Scientist: The target is the PpiC domain of the chaperone SurA from Ralstonia nicotianae: VAQTQVRHILIKTGPTMSADDARRQLAGLRDRIVHGYDFGDAARRYSQDTSASAGGELGWVSPGQLVPEFEQAMGLLKPGEVSQPVQSQFGLHLIQVEG

The starting binder is a nanobody: QVQLQESGGGLVQAGGSLRLTCALSERISSIITLGWFRQPPGKEREFVASLLVSDGSTHYTDSVKGRFTISRDNAENTLYLQMNSLKTEDTAVYYCAAILDRPGRSPVVYAYWGQGTQVTVSS

Where do they meet?

Colleague: Numbering each chain sequentially, without an antibody scheme, the binder's CDR3 runs past target D49 and T50 and pairs its backbone with target Q65 and V67. CDR1 and CDR2 meet target Q89 and F90, while the framework covers target P63, G64 and P68. All structures and outcomes here are computed, and none has been checked by experiment.

Scientist: What does Y110M do in CDR3?

Colleague: It scores far below the starting design, our first parent. Binder Y110 shares a backbone hydrogen bond with target Q65 and lies against Q65, L66 and V67, whereas the mutant cannot be placed reliably. Methionine has the same backbone, so the broad aromatic ring is probably what is missed.

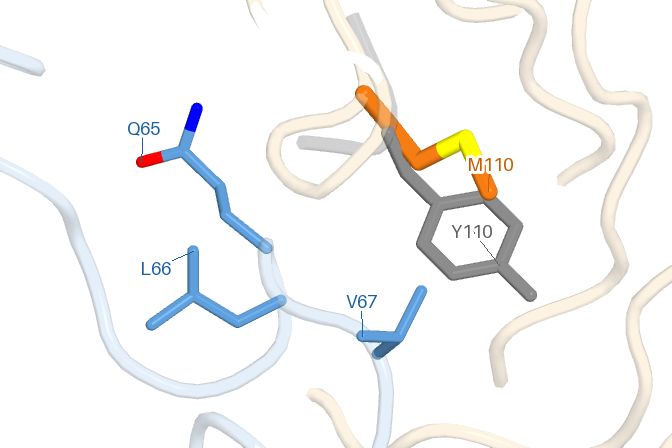
Y110M beside target Q65, L66 and V67, with the old side chain gray, the new one orange and target residues blue. Throughout, dashed lines are the polar contacts of just the one model drawn; the text counts only contacts that most of the models share.

Scientist: And I32R, in CDR1?

Colleague: It is predicted to weaken binding greatly. Binder I32 rests against target F90, and with arginine no dependable pose emerges. A long, charged side chain may suit this hydrophobic spot poorly.

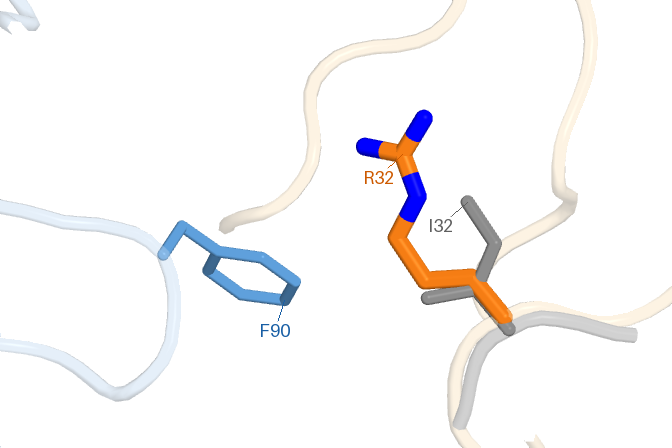
I32R beside target F90.

Scientist: What about T33E, L52G and V108L, one in each CDR?

Colleague: The predicted effect is strongly negative. In the parent, T33 hydrogen-bonds to target Q89, L52 leans on that same residue, and V108 nestles against target V67 and F70. The mutant's placement is uncertain, and the added charge, lost side chain and extra bulk cannot be judged separately.

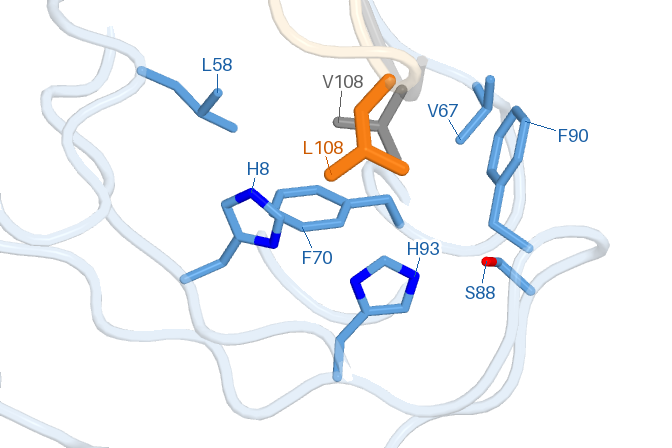
V108L among target H8, V67, F70 and F90.

Scientist: How does S106R fare in CDR3?

Colleague: It is a much poorer predicted binder. Binder S106 hydrogen-bonds to target D49. Arginine might seem a natural partner for aspartate, but it yields no reliable complex, suggesting that fit matters more here than opposite charge.

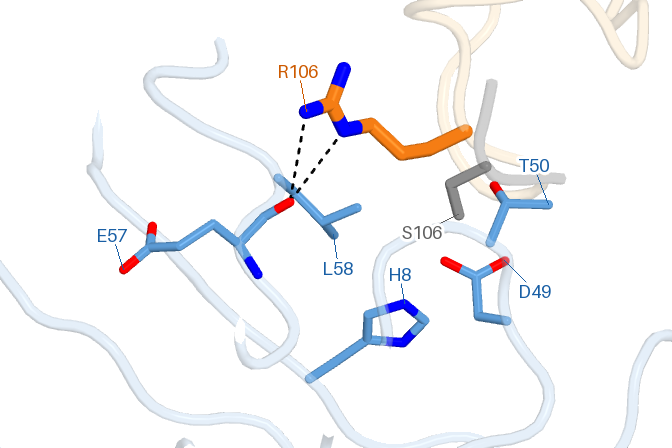
S106R near target D49, T50 and L58.

Scientist: Suppose I32P, R105F and P107A come together.

Colleague: That mutant scores above the parent and replaces it. Binder A107 still touches target F90 and adds a backbone hydrogen bond to target D49, plausibly because alanine has the amide hydrogen that proline lacks. Binder F105 keeps the backbone bond to target T50, while P32 has no steady contact.

Elsewhere, binder S50 bonds to target Q89 as T33 and L52 lose their hold on it, V108 reaches target H8, and Y110 stops packing against target Q65. No single substitution can take the credit.

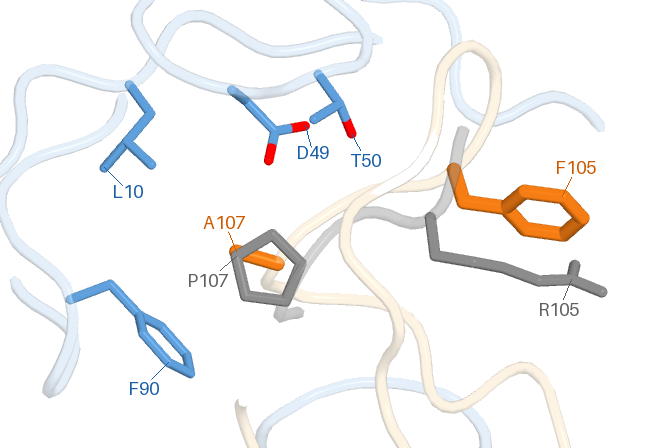
P107A and R105F near target L10, D49, T50 and F90.

Scientist: What if F105R restores the arginine?

Colleague: It scores level with the parent, so F105 stays. Both residues bond to target T50 through the backbone, which may make the side chain unimportant. The preceding gain therefore probably comes from I32P, P107A or both.

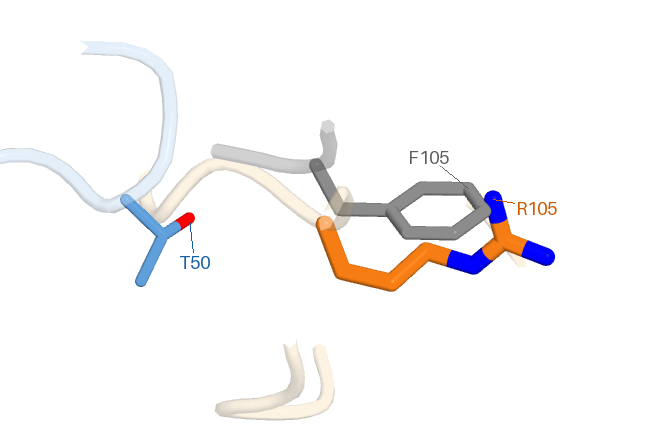
F105R beside target T50.

Scientist: And I99V, in CDR3?

Colleague: It is predicted to weaken binding. Binder I99 only grazes target V67 and F90, and the shorter valine makes no lasting contact. Binder D101 gains a salt bridge to target K12, but S50 loses its bond to target Q89 and V109 its packing on target Q65. Isoleucine may help support the loop's shape.

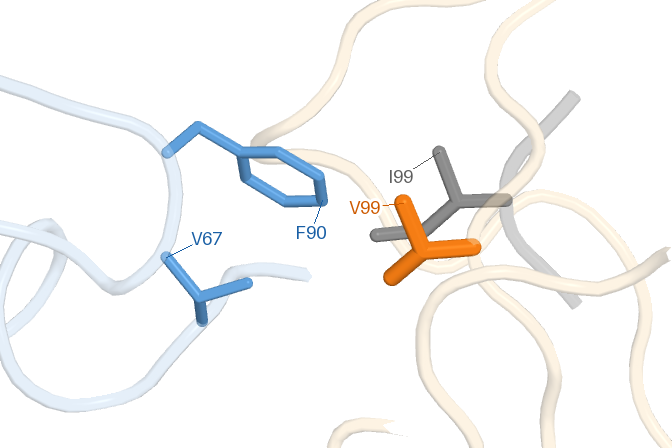
I99V near target V67 and F90.

Scientist: What comes of D101R, A107P and A111D?

Colleague: This CDR3 mutant scores far below the parent, with no trustworthy pose. In the parent, D101 touches target T50, A107 bonds to target D49, and A111 has no regular partner. Proline cannot donate a backbone hydrogen bond, but either charge change could also be responsible.

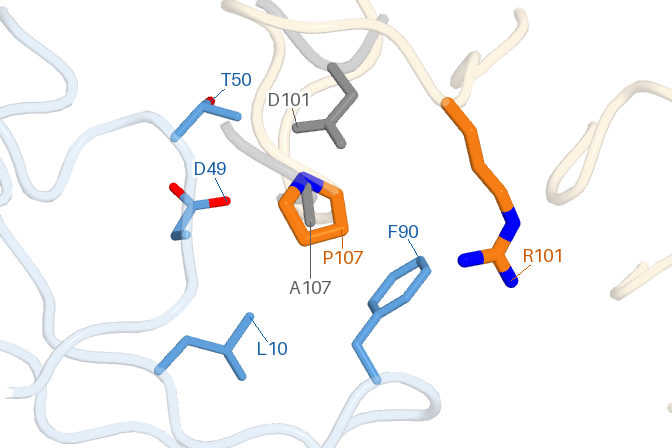
A107P and D101R near target D49, T50 and F90.

Scientist: How about V108T alone?

Colleague: Its predicted effect is sharply negative. Binder V108 sits against target H8, V67 and F70 and pairs its backbone with V67, while the mutant has no convincing placement. Threonine is nearly the same shape, so the likely cost is burying a hydroxyl in a largely nonpolar pocket.

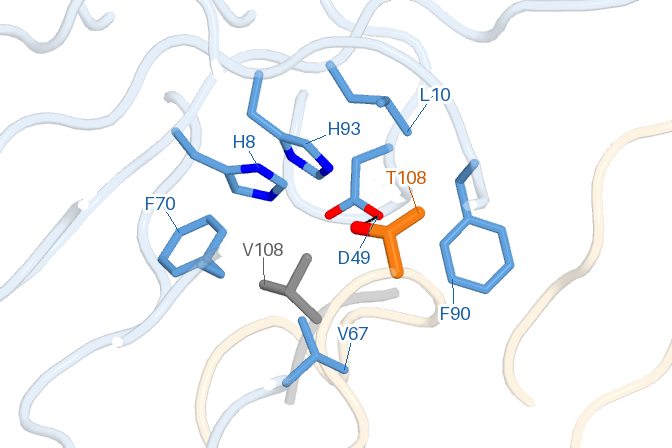
V108T among target H8, V67 and F70.

Scientist: And R102L, also in CDR3?

Colleague: Predicted binding is essentially unchanged, and the parent stays. Either residue makes a backbone hydrogen bond to target T50, so the charge seems dispensable. Binder Y110 regains its packing against target Q65 without evident benefit.

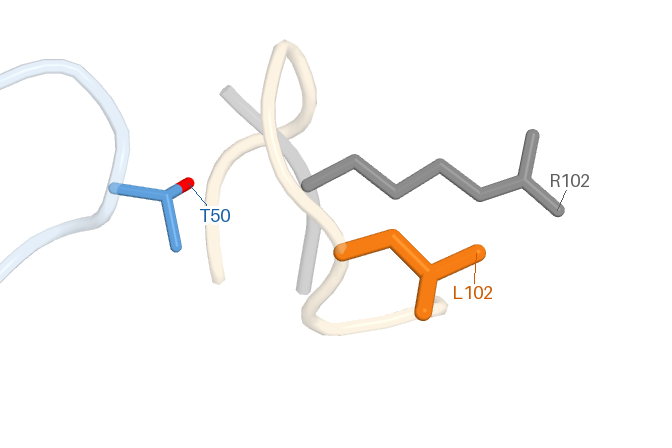
R102L beside target T50.

Scientist: What happens with I99V, V108I and Y110R?

Colleague: They make a far poorer predicted binder that cannot be positioned with confidence. Binder position 108 grows where valine meets target H8, V67 and F70, and a charged chain replaces the ring lying on target L66 and V67. Both could add to the cost I99V shows alone.

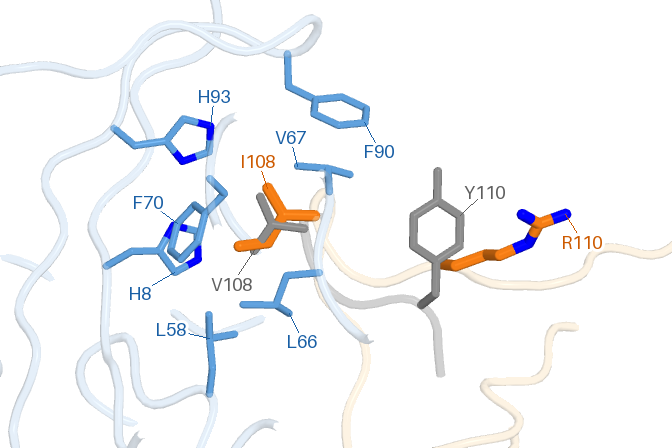
V108I and Y110R near target H8, L66, V67 and F70.

Scientist: And I99V with R102Y and V108Y?

Colleague: Together they are predicted to weaken binding severely. The parent's R102 bonds to target T50 through its backbone, but without a reliable mutant pose, that contact's fate is unknown. Tyrosine may be too large for the pocket around binder V108, though this mutant does not isolate that effect.

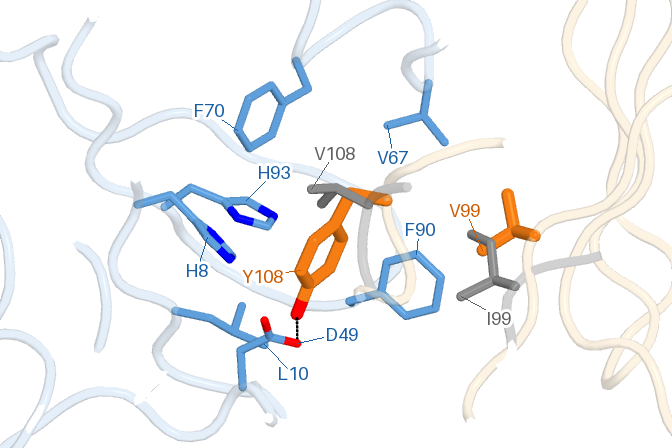
V108Y and I99V near target H8, V67, F70 and F90.

Scientist: What does I99T do by itself?

Colleague: It scores far below the parent and gives no dependable complex. The faint contacts of binder I99 with target V67 and F90 hardly explain so large a drop. Since valine costs less, both size and hydrophobicity may matter for supporting CDR3.

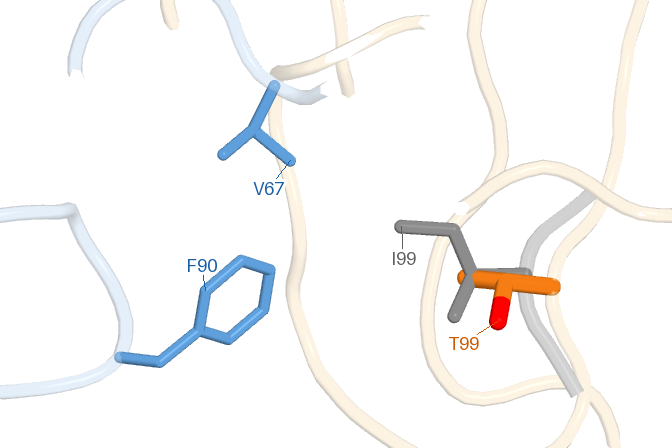
I99T, laid onto the parent's pose, near target V67 and F90.

Scientist: And A107I?

Colleague: It scores far above the parent and is carried forward. Like alanine, binder I107 bonds through its backbone to target D49 and touches target F90, although binder S50 loses its bond to target Q89. The contacts alone do not explain the gain. Presumably the larger hydrophobic side chain fills the space beside F90 better while keeping its amide hydrogen.

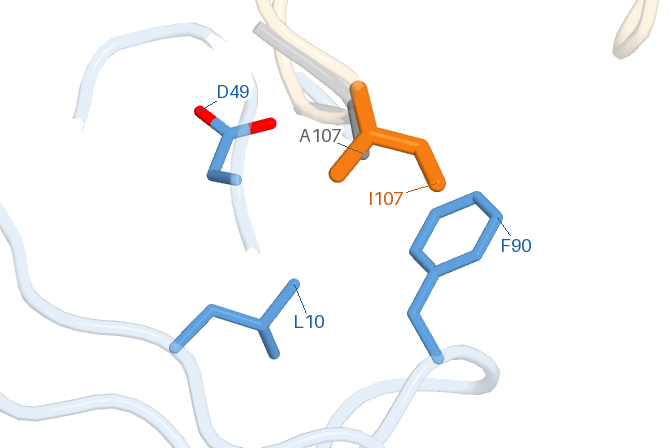
A107I near target L10, D49 and F90.

Scientist: What about S106K, next door?

Colleague: The predicted effect is strongly negative. Serine's hydrogen bond to target D49 disappears, and lysine instead lies against target L58 and bonds to its backbone. Binder I107 now touches D49 without bonding to it, V108 loses target H8, and V109 loses target L58. As arginine also suggests, a long side chain seems to unseat this stretch.

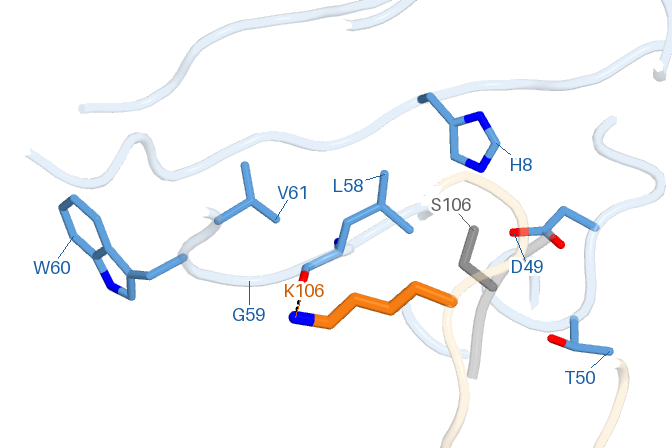
S106K near target H8, D49 and L58.

Scientist: How do F105L, S106D and V109S fare together?

Colleague: The mutant is a much poorer predicted binder, with no credible pose. In the parent, F105 bonds to target T50, S106 bonds to target D49, and V109 touches target L58, Q65 and L66. Aspartate could repel D49 and serine could forfeit hydrophobic packing, but their shares are unknown.

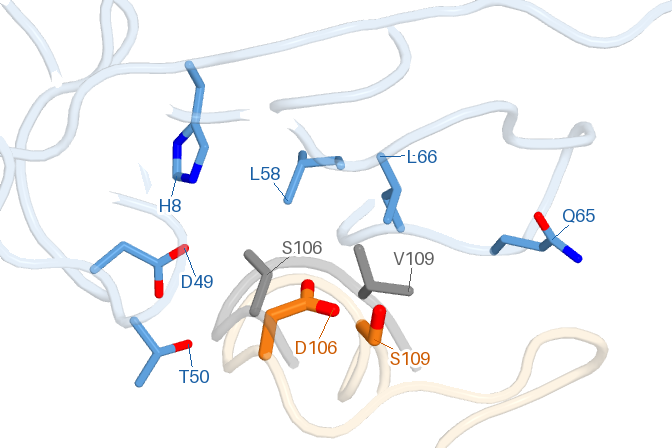
S106D and V109S near target D49, L58, Q65 and L66.

Scientist: And T33L, in CDR1?

Colleague: It is predicted to strengthen binding and is kept. Binder T33 only brushes target Q89 and F90 in the parent, whereas leucine settles against F90, probably extending the hydrophobic cover of that ring. Binder P32 also reaches F90, S50 regains its bond to Q89, and D101 forms a salt bridge with target K12. Binder V109 gives up target L58 and Q65.

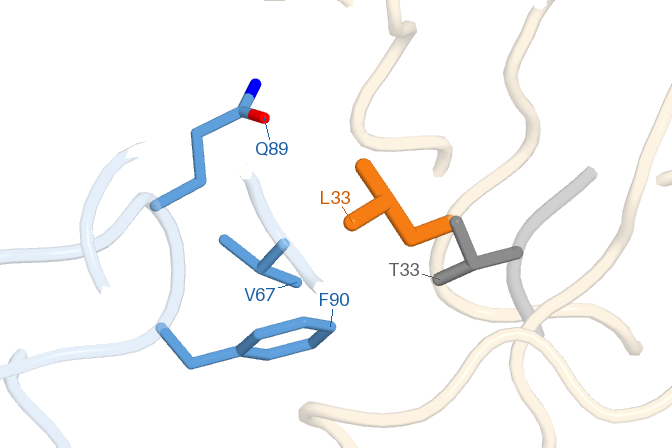
T33L near target V67, Q89 and F90.

Scientist: Which design is best overall?

Colleague: The one carrying I32P, T33L, R105F and P107I, which scores far above the start and has a confidently predicted interface: QVQLQESGGGLVQAGGSLRLTCALSERISSIPLLGWFRQPPGKEREFVASLLVSDGSTHYTDSVKGRFTISRDNAENTLYLQMNSLKTEDTAVYYCAAILDRPGFSIVVYAYWGQGTQVTVSS

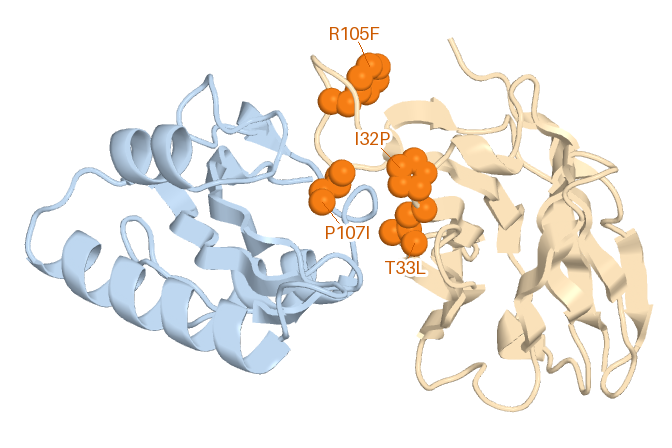
The final complex, with the target pale blue, the binder pale orange and side chains that differ from the start as orange spheres.

Scientist: So what does this target want from a binder?

Colleague: The predictions favor a CDR3 whose backbone hydrogen-bonds to target D49, T50, Q65 and V67. Along it, they prefer a small serine at 106 facing D49, isoleucine at 107 against target L10 and F90, valine at 108 among target H8, L58 and F70, and tyrosine at 110 across target Q65 to V67. Leucine at binder 33 adds hydrophobic contact with F90, and isoleucine at 99 seems to support the loop. Binder positions 102 and 105, which bond through the backbone, appear more tolerant.

They disfavor long positive side chains at binder 32 and 106, threonine at 99 or 108, shortening I99, and losing the ring at 110. Larger residues at 108 also look risky, although that evidence comes only from combined substitutions.